Interviewer: The starting design is a 68-residue minibinder against a class II aldolase/adducin family protein from Eubacteriales.

The target is: MFEEIRNQVLEQARLAETLGLCQSGGGNFSMIDRESGMVCMTPHDTDRFQMSWRDVLVTDLEGNVLEKGPGLKPTSEIEIHLAVYRAREDILAVAHTHAPYTSVFAGLSMEVKPVLTEAMTYYGRAPLAPFGTPSTPQLAENIVKTLGEKGVAAVMEKHGLITASPFGIWDAVRKNLYVEETAKAYFRMIQLVGIEHVPSIDMDELDRMTEMLGIR

The binder is: MPPIDAFTASELIFSFRNARDLSPGDFEKNKGVYEDYLRAHAGDTSDKRQELKRAFAAYERRFKEAHA

Modelled complex:
Amino acid sequence: MFEEIRNQVLEQARLAETLGLCQSGGGNFSMIDRESGMVCMTPHDTDRFQMSWRDVLVTDLEGNVLEKGPGLKPTSEIEIHLAVYRAREDILAVAHTHAPYTSVFAGLSMEVKPVLTEAMTYYGRAPLAPFGTPSTPQLAENIVKTLGEKGVAAVMEKHGLITASPFGIWDAVRKNLYVEETAKAYFRMIQLVGIEHVPSIDMDELDRMTEMLGIR
Amino acid sequence: MPPIDAFTASELIFSFRNARDLSPGDFEKNKGVYEDYLRAHAGDTSDKRQELKRAFAAYERRFKEAHA
């Protein structure tokens, strides 16, 4: 079931890994079919280049596995995805990665400041979601609260990056990449001028730009 | 806006079938993306193109019903 959706999830998970967003095969990716309420999600600890679309799991919004590859398990971070889908009916895909430059800021308990206009038009803001123990409901609650009603990206304190898309997994992965590319630029700007001297886009201006251009 | 080359027919079909945010802003954005796709692929006569048109028509119907 859901062959086209499961193929899209797999293709984008492979692309994210090829683009360097997934250190050591980390991260997890999903799409939801809103007509059925079924979620297609990458399995735990599996080589994405050795998978077929049948190895992408199908679950409901409560985490009951309906279909999976032989011997495969849901990601330990399944609740992060499901909580977003339950809280945000407009969201159709979720991408979670340990993107390298973004992870520096996650480890420092910092958001990635808005330093590049074009990247901001894809994701707006990526605020810092407070720490939650991995695989616990508290982490999922923190992420949902941080995303709020309109957010599509959050830096996860001490953990990594999550992005969400109202369009599909290709867009969630693109947003993940834009946050990472902005984080890389921000990191380099800090090296050149010091963290206290990095200029950034005014938050009010960023909010106006986001509303005008329809990121949300 | 994503470039037109970032979209396949299958991706747009998924998006239109699953869209639940029926705001006027999102509709105009999606309509623009759809029209840009059709223009960029004007020579495509595949069944996938027809499936895309049906998916957008259904999405547009949902939008109009929500704002009737």
């Amino acid at each position: 079931m859901f062959e086209e959706i499961r193929n899209q999830v797999l293709e984008q998970a492979r692309l994210a890994e090829t683009l360097g967003l997934c250190q050591s095969g980390g991260g997890n990716f999903s799409m939801i079919d809103r007509e059925s309420g079924m979620v297609c999600m990458t399995p735990h600890d599996t080589d994405r280049f050795q998978m077929s679309w049948r190895d992408v799991l199908v679950t409901d919004l409560e985490g009951n596995v309906l279909e999976k590859g032989p011997g495969l398990k849901p990601t330990s971070e399944i609740e992060i995805h499901l909580a977003v889908y339950r809280a945000r009916e407009d969201i159709l895909a979720v991408a979670h990665t340990h993107a390298p430059y973004t992870s520096v800021f996650a480890g420092l308990s910092m958001e990635v400041k808005p330093v590049l206009t074009e990247a901001m038009t894809y994701y707006g803001r990526a605020p810092l979601a407070p720490f939650g123990t991995p695989s616990t409901p508290q982490l999922a609650e923190n992420i949902v609260k941080t995303l709020g009603e309109k957010g599509v990206a959050a830096v996860m304190e001490k953990h990594g990056l999550i992005t969400a898309s109202p369009f599909g997994i290709w867009d969630a992965v693109r947003k993940n990449l834009y946050v990472e590319e902005t984080a890389k630029a921000y990191f380099r700007m800090i090296q050149l001028v010091g963290i206290e001297h990095v200029p950034s886009i005014d938050m009010d201006e960023l909010d106006r730009m986001t509303e005008m251009l329809g990121i949300r | 806006m994503p470039p037109i080359d970032a979209f396949t027919a299958s991706e747009l079909i998924f998006s239109f079938r699953n869209a639940r945010d029926l705001s006027p802003g999102d509709f105009e954005k999606n309509k623009g993306v759809y029209e840009d796709y059709l223009r960029a692929h004007a020579g495509d006569t595949s069944d996938k193109r027809q499936e895309l048109k049906r998916a957008f028509a259904a999405y547009e119907r949902r939008f109009k019903e929500a704002h009737a």

How does it sit?

Designer: All structures and binding outcomes here are computed, not measured. On the binder's first helix, F14 nestles among target I5, M31, I32, L92, F167 and G168, while S15 and N18 hydrogen-bond to the target backbone at F167 and R34, respectively. Binder F7 and E11 lie against target W170, and binder K48 forms a salt bridge with target E4. This design is our first reference, and each edit is made on the current reference and compared with it.

Interviewer: What does R20D do?

Designer: It is predicted to impair binding severely. Binder R20, in a loop, rests against target R34 and E89, whereas the aspartate design has no reliable placement. A short acidic side chain probably suits the neighborhood of target E89 and D90 poorly.

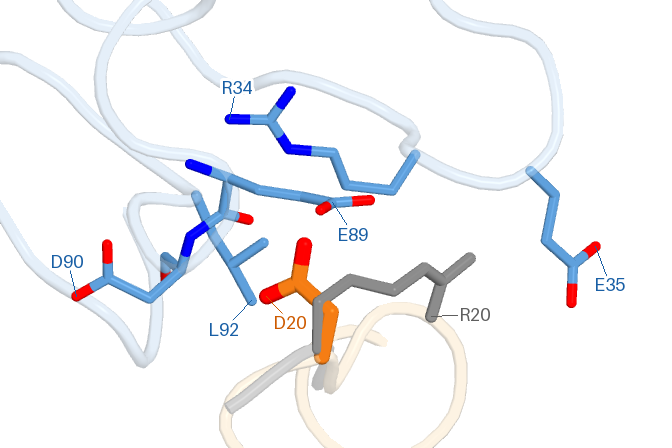
R20D overlaid on the reference pose near target R34, E89 and D90, with the old side chain gray, the new one orange and target residues blue. Each close-up shows one of several predicted models, with close polar atoms joined by dashes; the text counts only contacts that most of the models share.

Interviewer: And P2D+E11Q?

Designer: The pair is predicted to impair binding. In the reference, binder loop residue P2 grazes target R174 and binder E11 leans on target W170. The new pose is uncertain, and neither edit can be blamed alone.

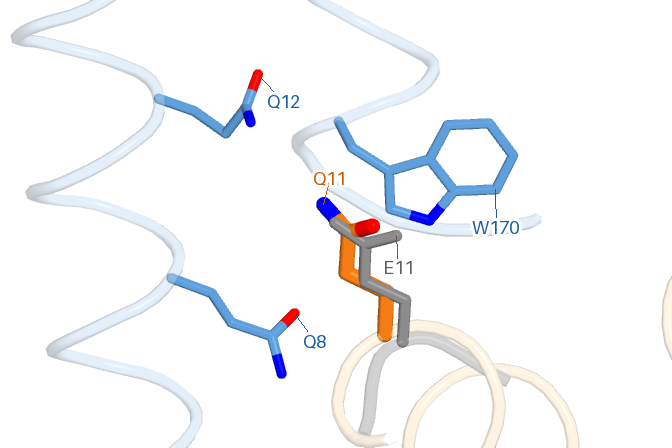
E11Q beside target Q8, Q12 and W170.

Interviewer: What about F7K?

Designer: That is predicted to impair binding. The loop phenylalanine lies against target W170, and with lysine no dependable pose emerges. A charged side chain is presumably a poorer partner for this largely nonpolar surface.

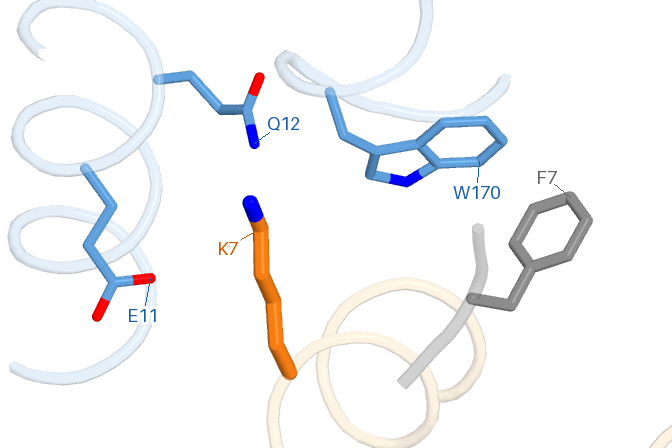
F7K overlaid on the reference pose near target E11, Q12 and W170.

Interviewer: How does E11Q+R20G fare?

Designer: Together they are predicted to impair binding. They alter side chains touching target W170, R34 and E89, and leave the binder's position unresolved. The contacts do not explain why the setback is milder than with R20D.

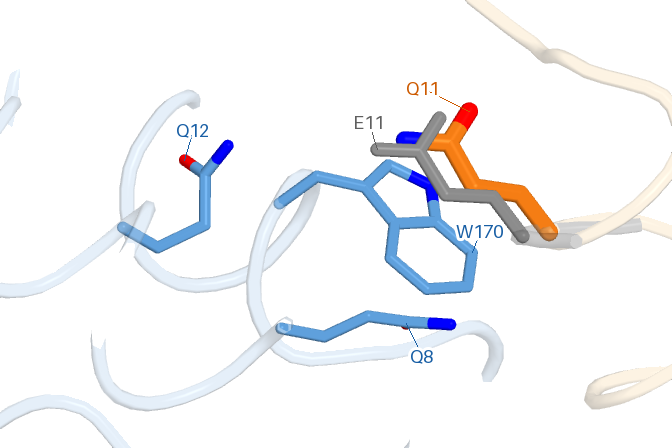
E11Q with target Q8, Q12 and W170 around it.

Interviewer: What happens with R20N?

Designer: It is predicted to impair binding greatly, and no clear pose results. Asparagine is neutral, so added negative charge cannot be the whole story at this position. Arginine's reach and positive charge near target E89 may both matter.

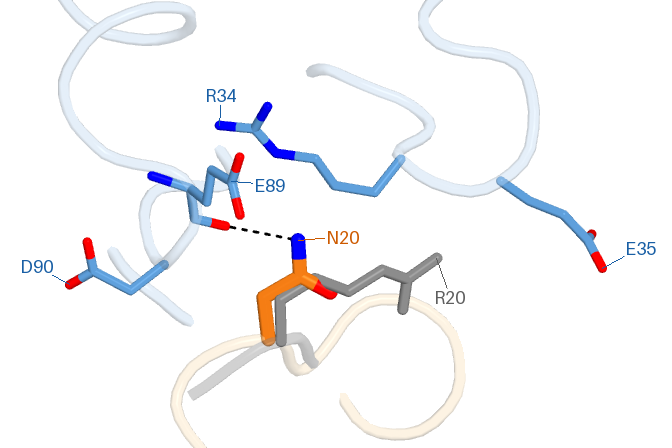
R20N near target R34, E35, E89 and D90.

Interviewer: And N18S?

Designer: A large impairment of binding is predicted. Binder N18 hydrogen-bonds to the backbone of target R34 and touches target L92. Serine may not reproduce that amide's geometry, though the new pose is too uncertain to tell.

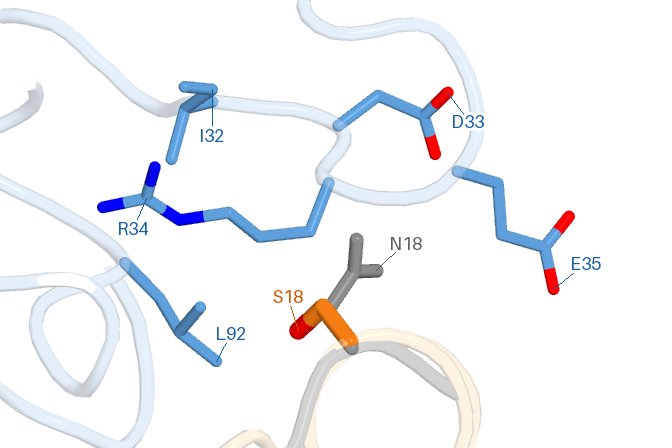
N18S overlaid on the reference pose near target R34 and L92.

Interviewer: What does D26A+K29F do?

Designer: It is predicted to improve binding, and becomes the reference. On the binder's second helix, D26 has no lasting contact and K29 only brushes target G214 and I215. Afterward, A26 meets target F167 and F29 meets both F167 and W170, although binder S15 stops packing against F167. Covering those aromatic rings with nonpolar groups probably helps, but the credit cannot be divided between the edits.

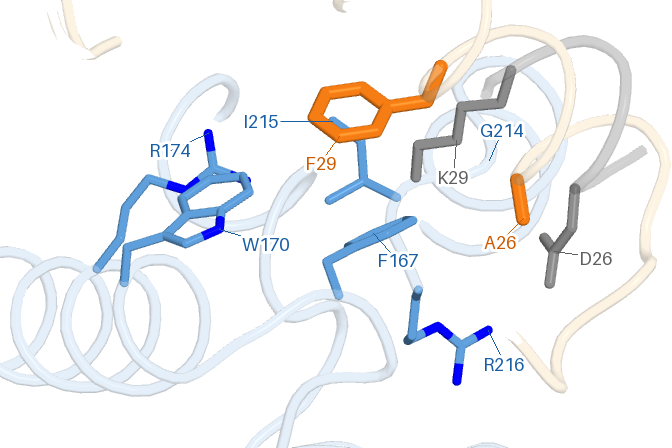
D26A+K29F with target F167, W170, G214 and I215.

Interviewer: How about N30L?

Designer: This edit is predicted to improve binding, and is carried forward. On the second helix, asparagine touches only target F167, while leucine reaches W170 too, plausibly extending the hydrophobic patch. Elsewhere, binder P2 gains contact with target L177, and binder A6 and S10 gain backbone hydrogen bonds to target Q12 and Q8. Binder F14 loses target I32, and binder N18 gives up its bond to target R34 and its packing against L92.

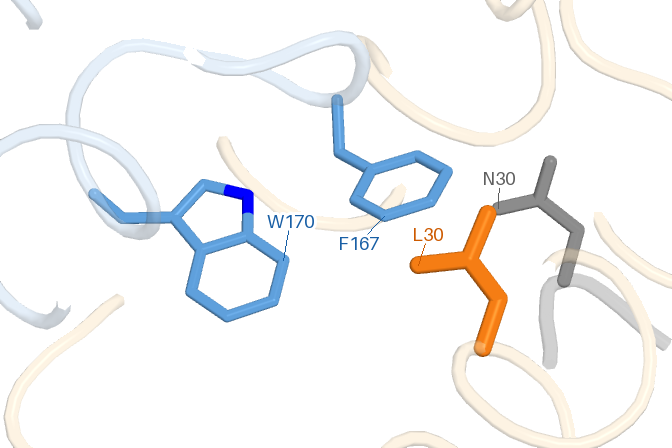
N30L beside target F167 and W170.

Interviewer: What comes of F29I?

Designer: Predicted binding is about the same, so the reference keeps F29. Here the phenylalanine touches target Y122, F167 and W170, while isoleucine touches F167 and R216. Binder P2 and E11 also lose packing against target L177 and Q12. Position 29 apparently accepts a nonpolar side chain without a ring.

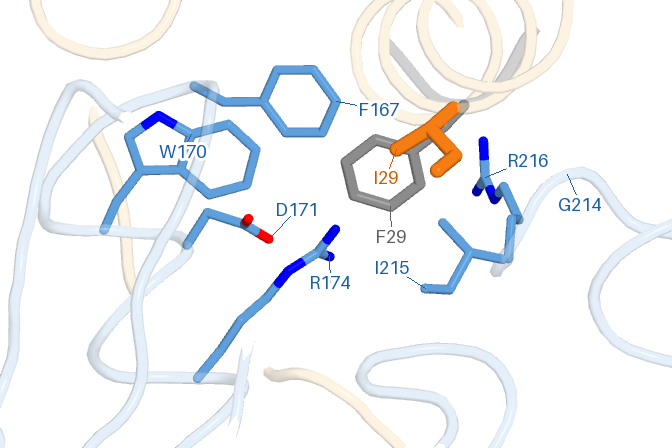
F29I near target F167, W170 and R216.

Interviewer: And N18E?

Designer: It is predicted to impair binding sharply. Binder N18 now only skims target L92, yet the glutamate design cannot be placed with confidence. That faint contact does not explain the result, though repulsion from nearby target D33 might contribute.

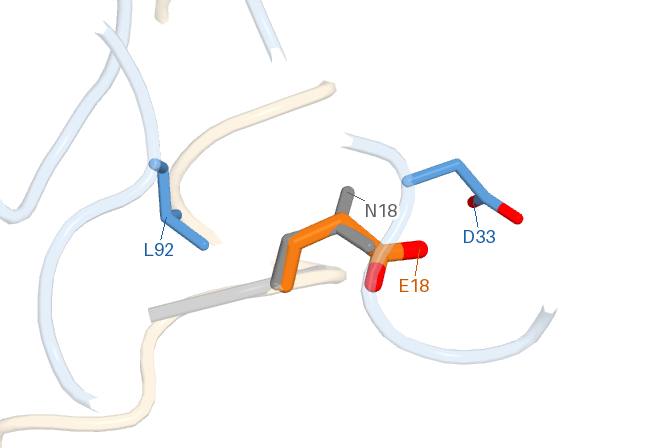
N18E overlaid on the reference pose near target D33 and L92.

Interviewer: What about N18M?

Designer: Methionine is predicted to impair binding, though less than glutamate. It trades the light touch on target L92 for packing against target E35, and binder R20's charge no longer sits close to target R34. Since serine, glutamate and methionine all fall short, asparagine's particular size and polarity may suit this spot.

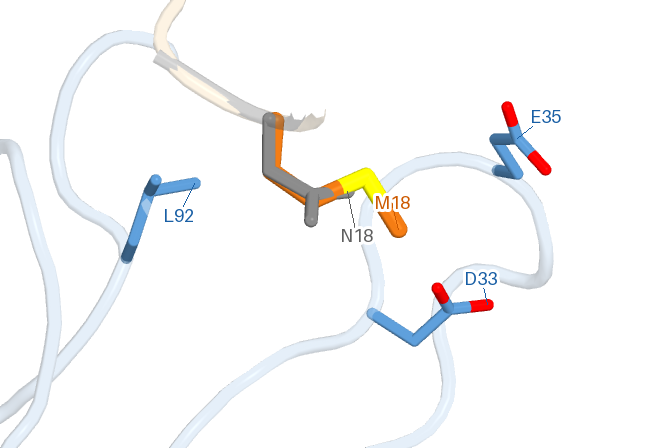
N18M with target D33, E35 and L92.

Interviewer: How does S15D fare?

Designer: It is predicted to impair binding heavily. In the reference, binder S15 lies against target F167 and hydrogen-bonds to its backbone and to target W170. Aspartate yields no trustworthy pose. It is larger, charged and normally unable to donate a side-chain hydrogen bond, any of which could matter here.

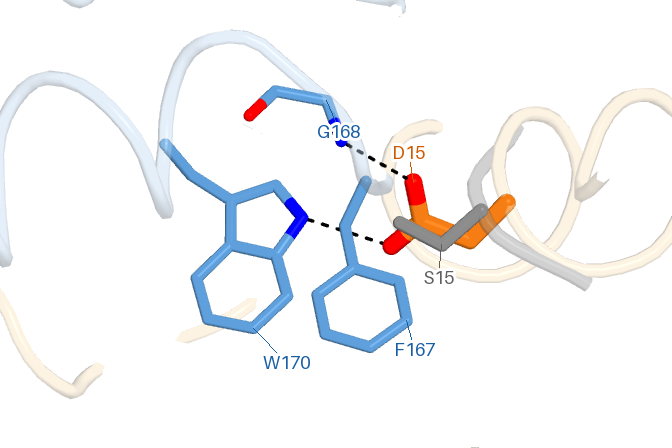
S15D beside target F167, G168 and W170.

Interviewer: And F14L?

Designer: The prediction is that it impairs binding greatly. Phenylalanine fits against target I5, M31, L92 and G168, while leucine makes only glancing contact with E4, I5, Q8 and M31. Being hydrophobic seems insufficient, and the pocket probably needs the ring's size and shape.

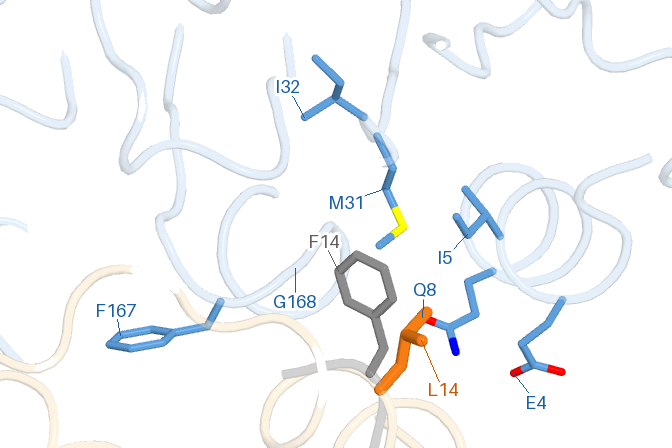
F14L among target E4, I5, Q8, M31 and G168.

Interviewer: What does F7P do?

Designer: It is predicted to improve binding, and joins the reference. Proline keeps the contact with target W170, while binder P2 loses target L177, and target Q12 loses its hydrogen bond with binder A6 and its packing with binder E11. Those contacts do not explain a gain. Proline may stiffen the loop leading into the first helix.

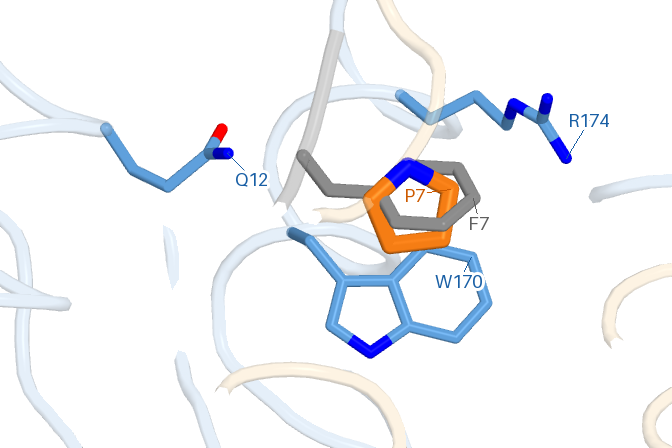
F7P near target Q12, W170 and R174.

Interviewer: And P7V?

Designer: Binding is predicted to be essentially unchanged, so proline stays. Valine also rests on target W170, and binder I4 picks up target L177. Proline's rigidity therefore seems dispensable. A compact nonpolar side chain may be the real advantage over phenylalanine or lysine.

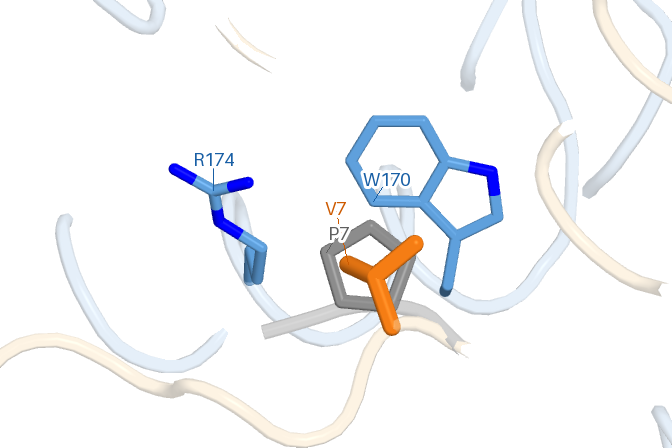
P7V beside target W170 and R174.

Interviewer: What about I4S?

Designer: It makes little difference to predicted binding, and the reference keeps I4. This loop isoleucine sits against target L15, which serine hardly reaches, so that contact appears to contribute little.

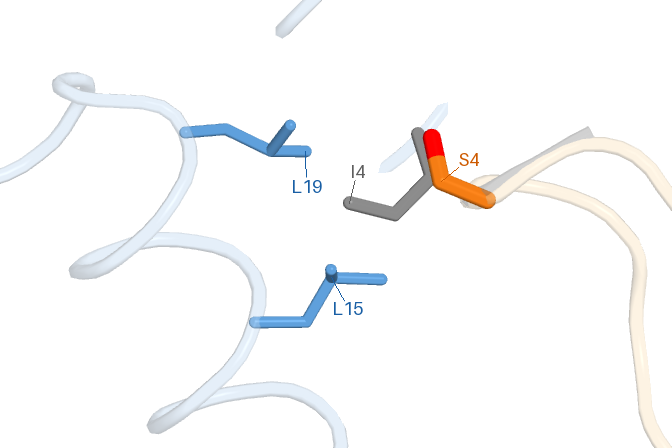
I4S near target L15 and L19.

Interviewer: How does E11V+R20K fare?

Designer: The combination is predicted to impair binding severely. Binder E11 contacts target Q8 and W170 and hydrogen-bonds to Q12. Binder R20 forms a salt bridge with target E89 and lies against R34 despite their like charges. The edited design has no settled pose. Valine cannot make that hydrogen bond, and lysine keeps the charge without arginine's broad, flat tip, so either edit or both could be responsible.

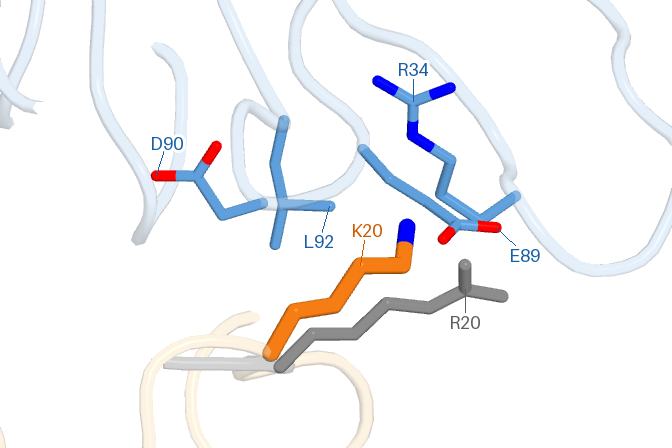
R20K overlaid on the reference pose near target R34, E89, D90 and L92.

Interviewer: Which design ranks highest overall?

Designer: The one carrying F7P+D26A+K29F+N30L, which is predicted to improve binding greatly over the start.

Its sequence is: MPPIDAPTASELIFSFRNARDLSPGAFEFLKGVYEDYLRAHAGDTSDKRQELKRAFAAYERRFKEAHA

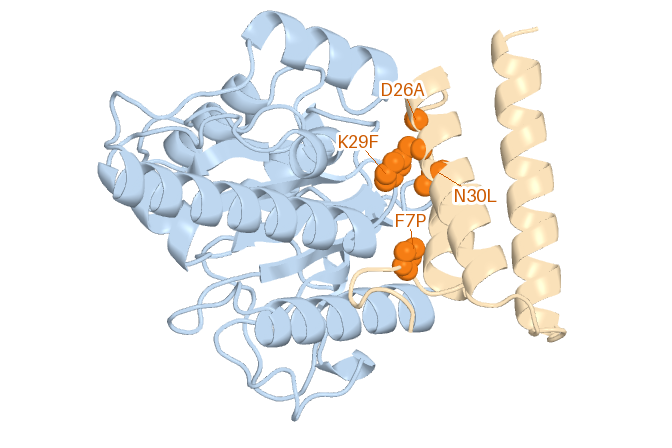
The whole final complex, with the target pale blue, the binder pale orange and side chains that differ from the start as orange spheres.

Interviewer: What does this target want from a binder?

Designer: The predictions favor nonpolar cover for target F167 and W170. The binder's second helix supplies it through A26, F29, L30 and V33, with isoleucine about as good at 29, and a compact proline or valine at position 7 also meets W170.

On the first helix, they favor the full ring of F14 against target I5, M31 and L92, the small hydroxyl of S15 by the backbone of target F167, and asparagine at 18. They also favor binder R20 opposite target E89. Binder E11 is well connected, but it changes only alongside other edits, so its own importance is uncertain. Position 4 tolerates serine.

The predictions disfavor acidic side chains at binder positions 15, 18 and 20, lysine at 7, and leucine at 14. Even neutral replacements at 18 and 20 are expected to weaken binding.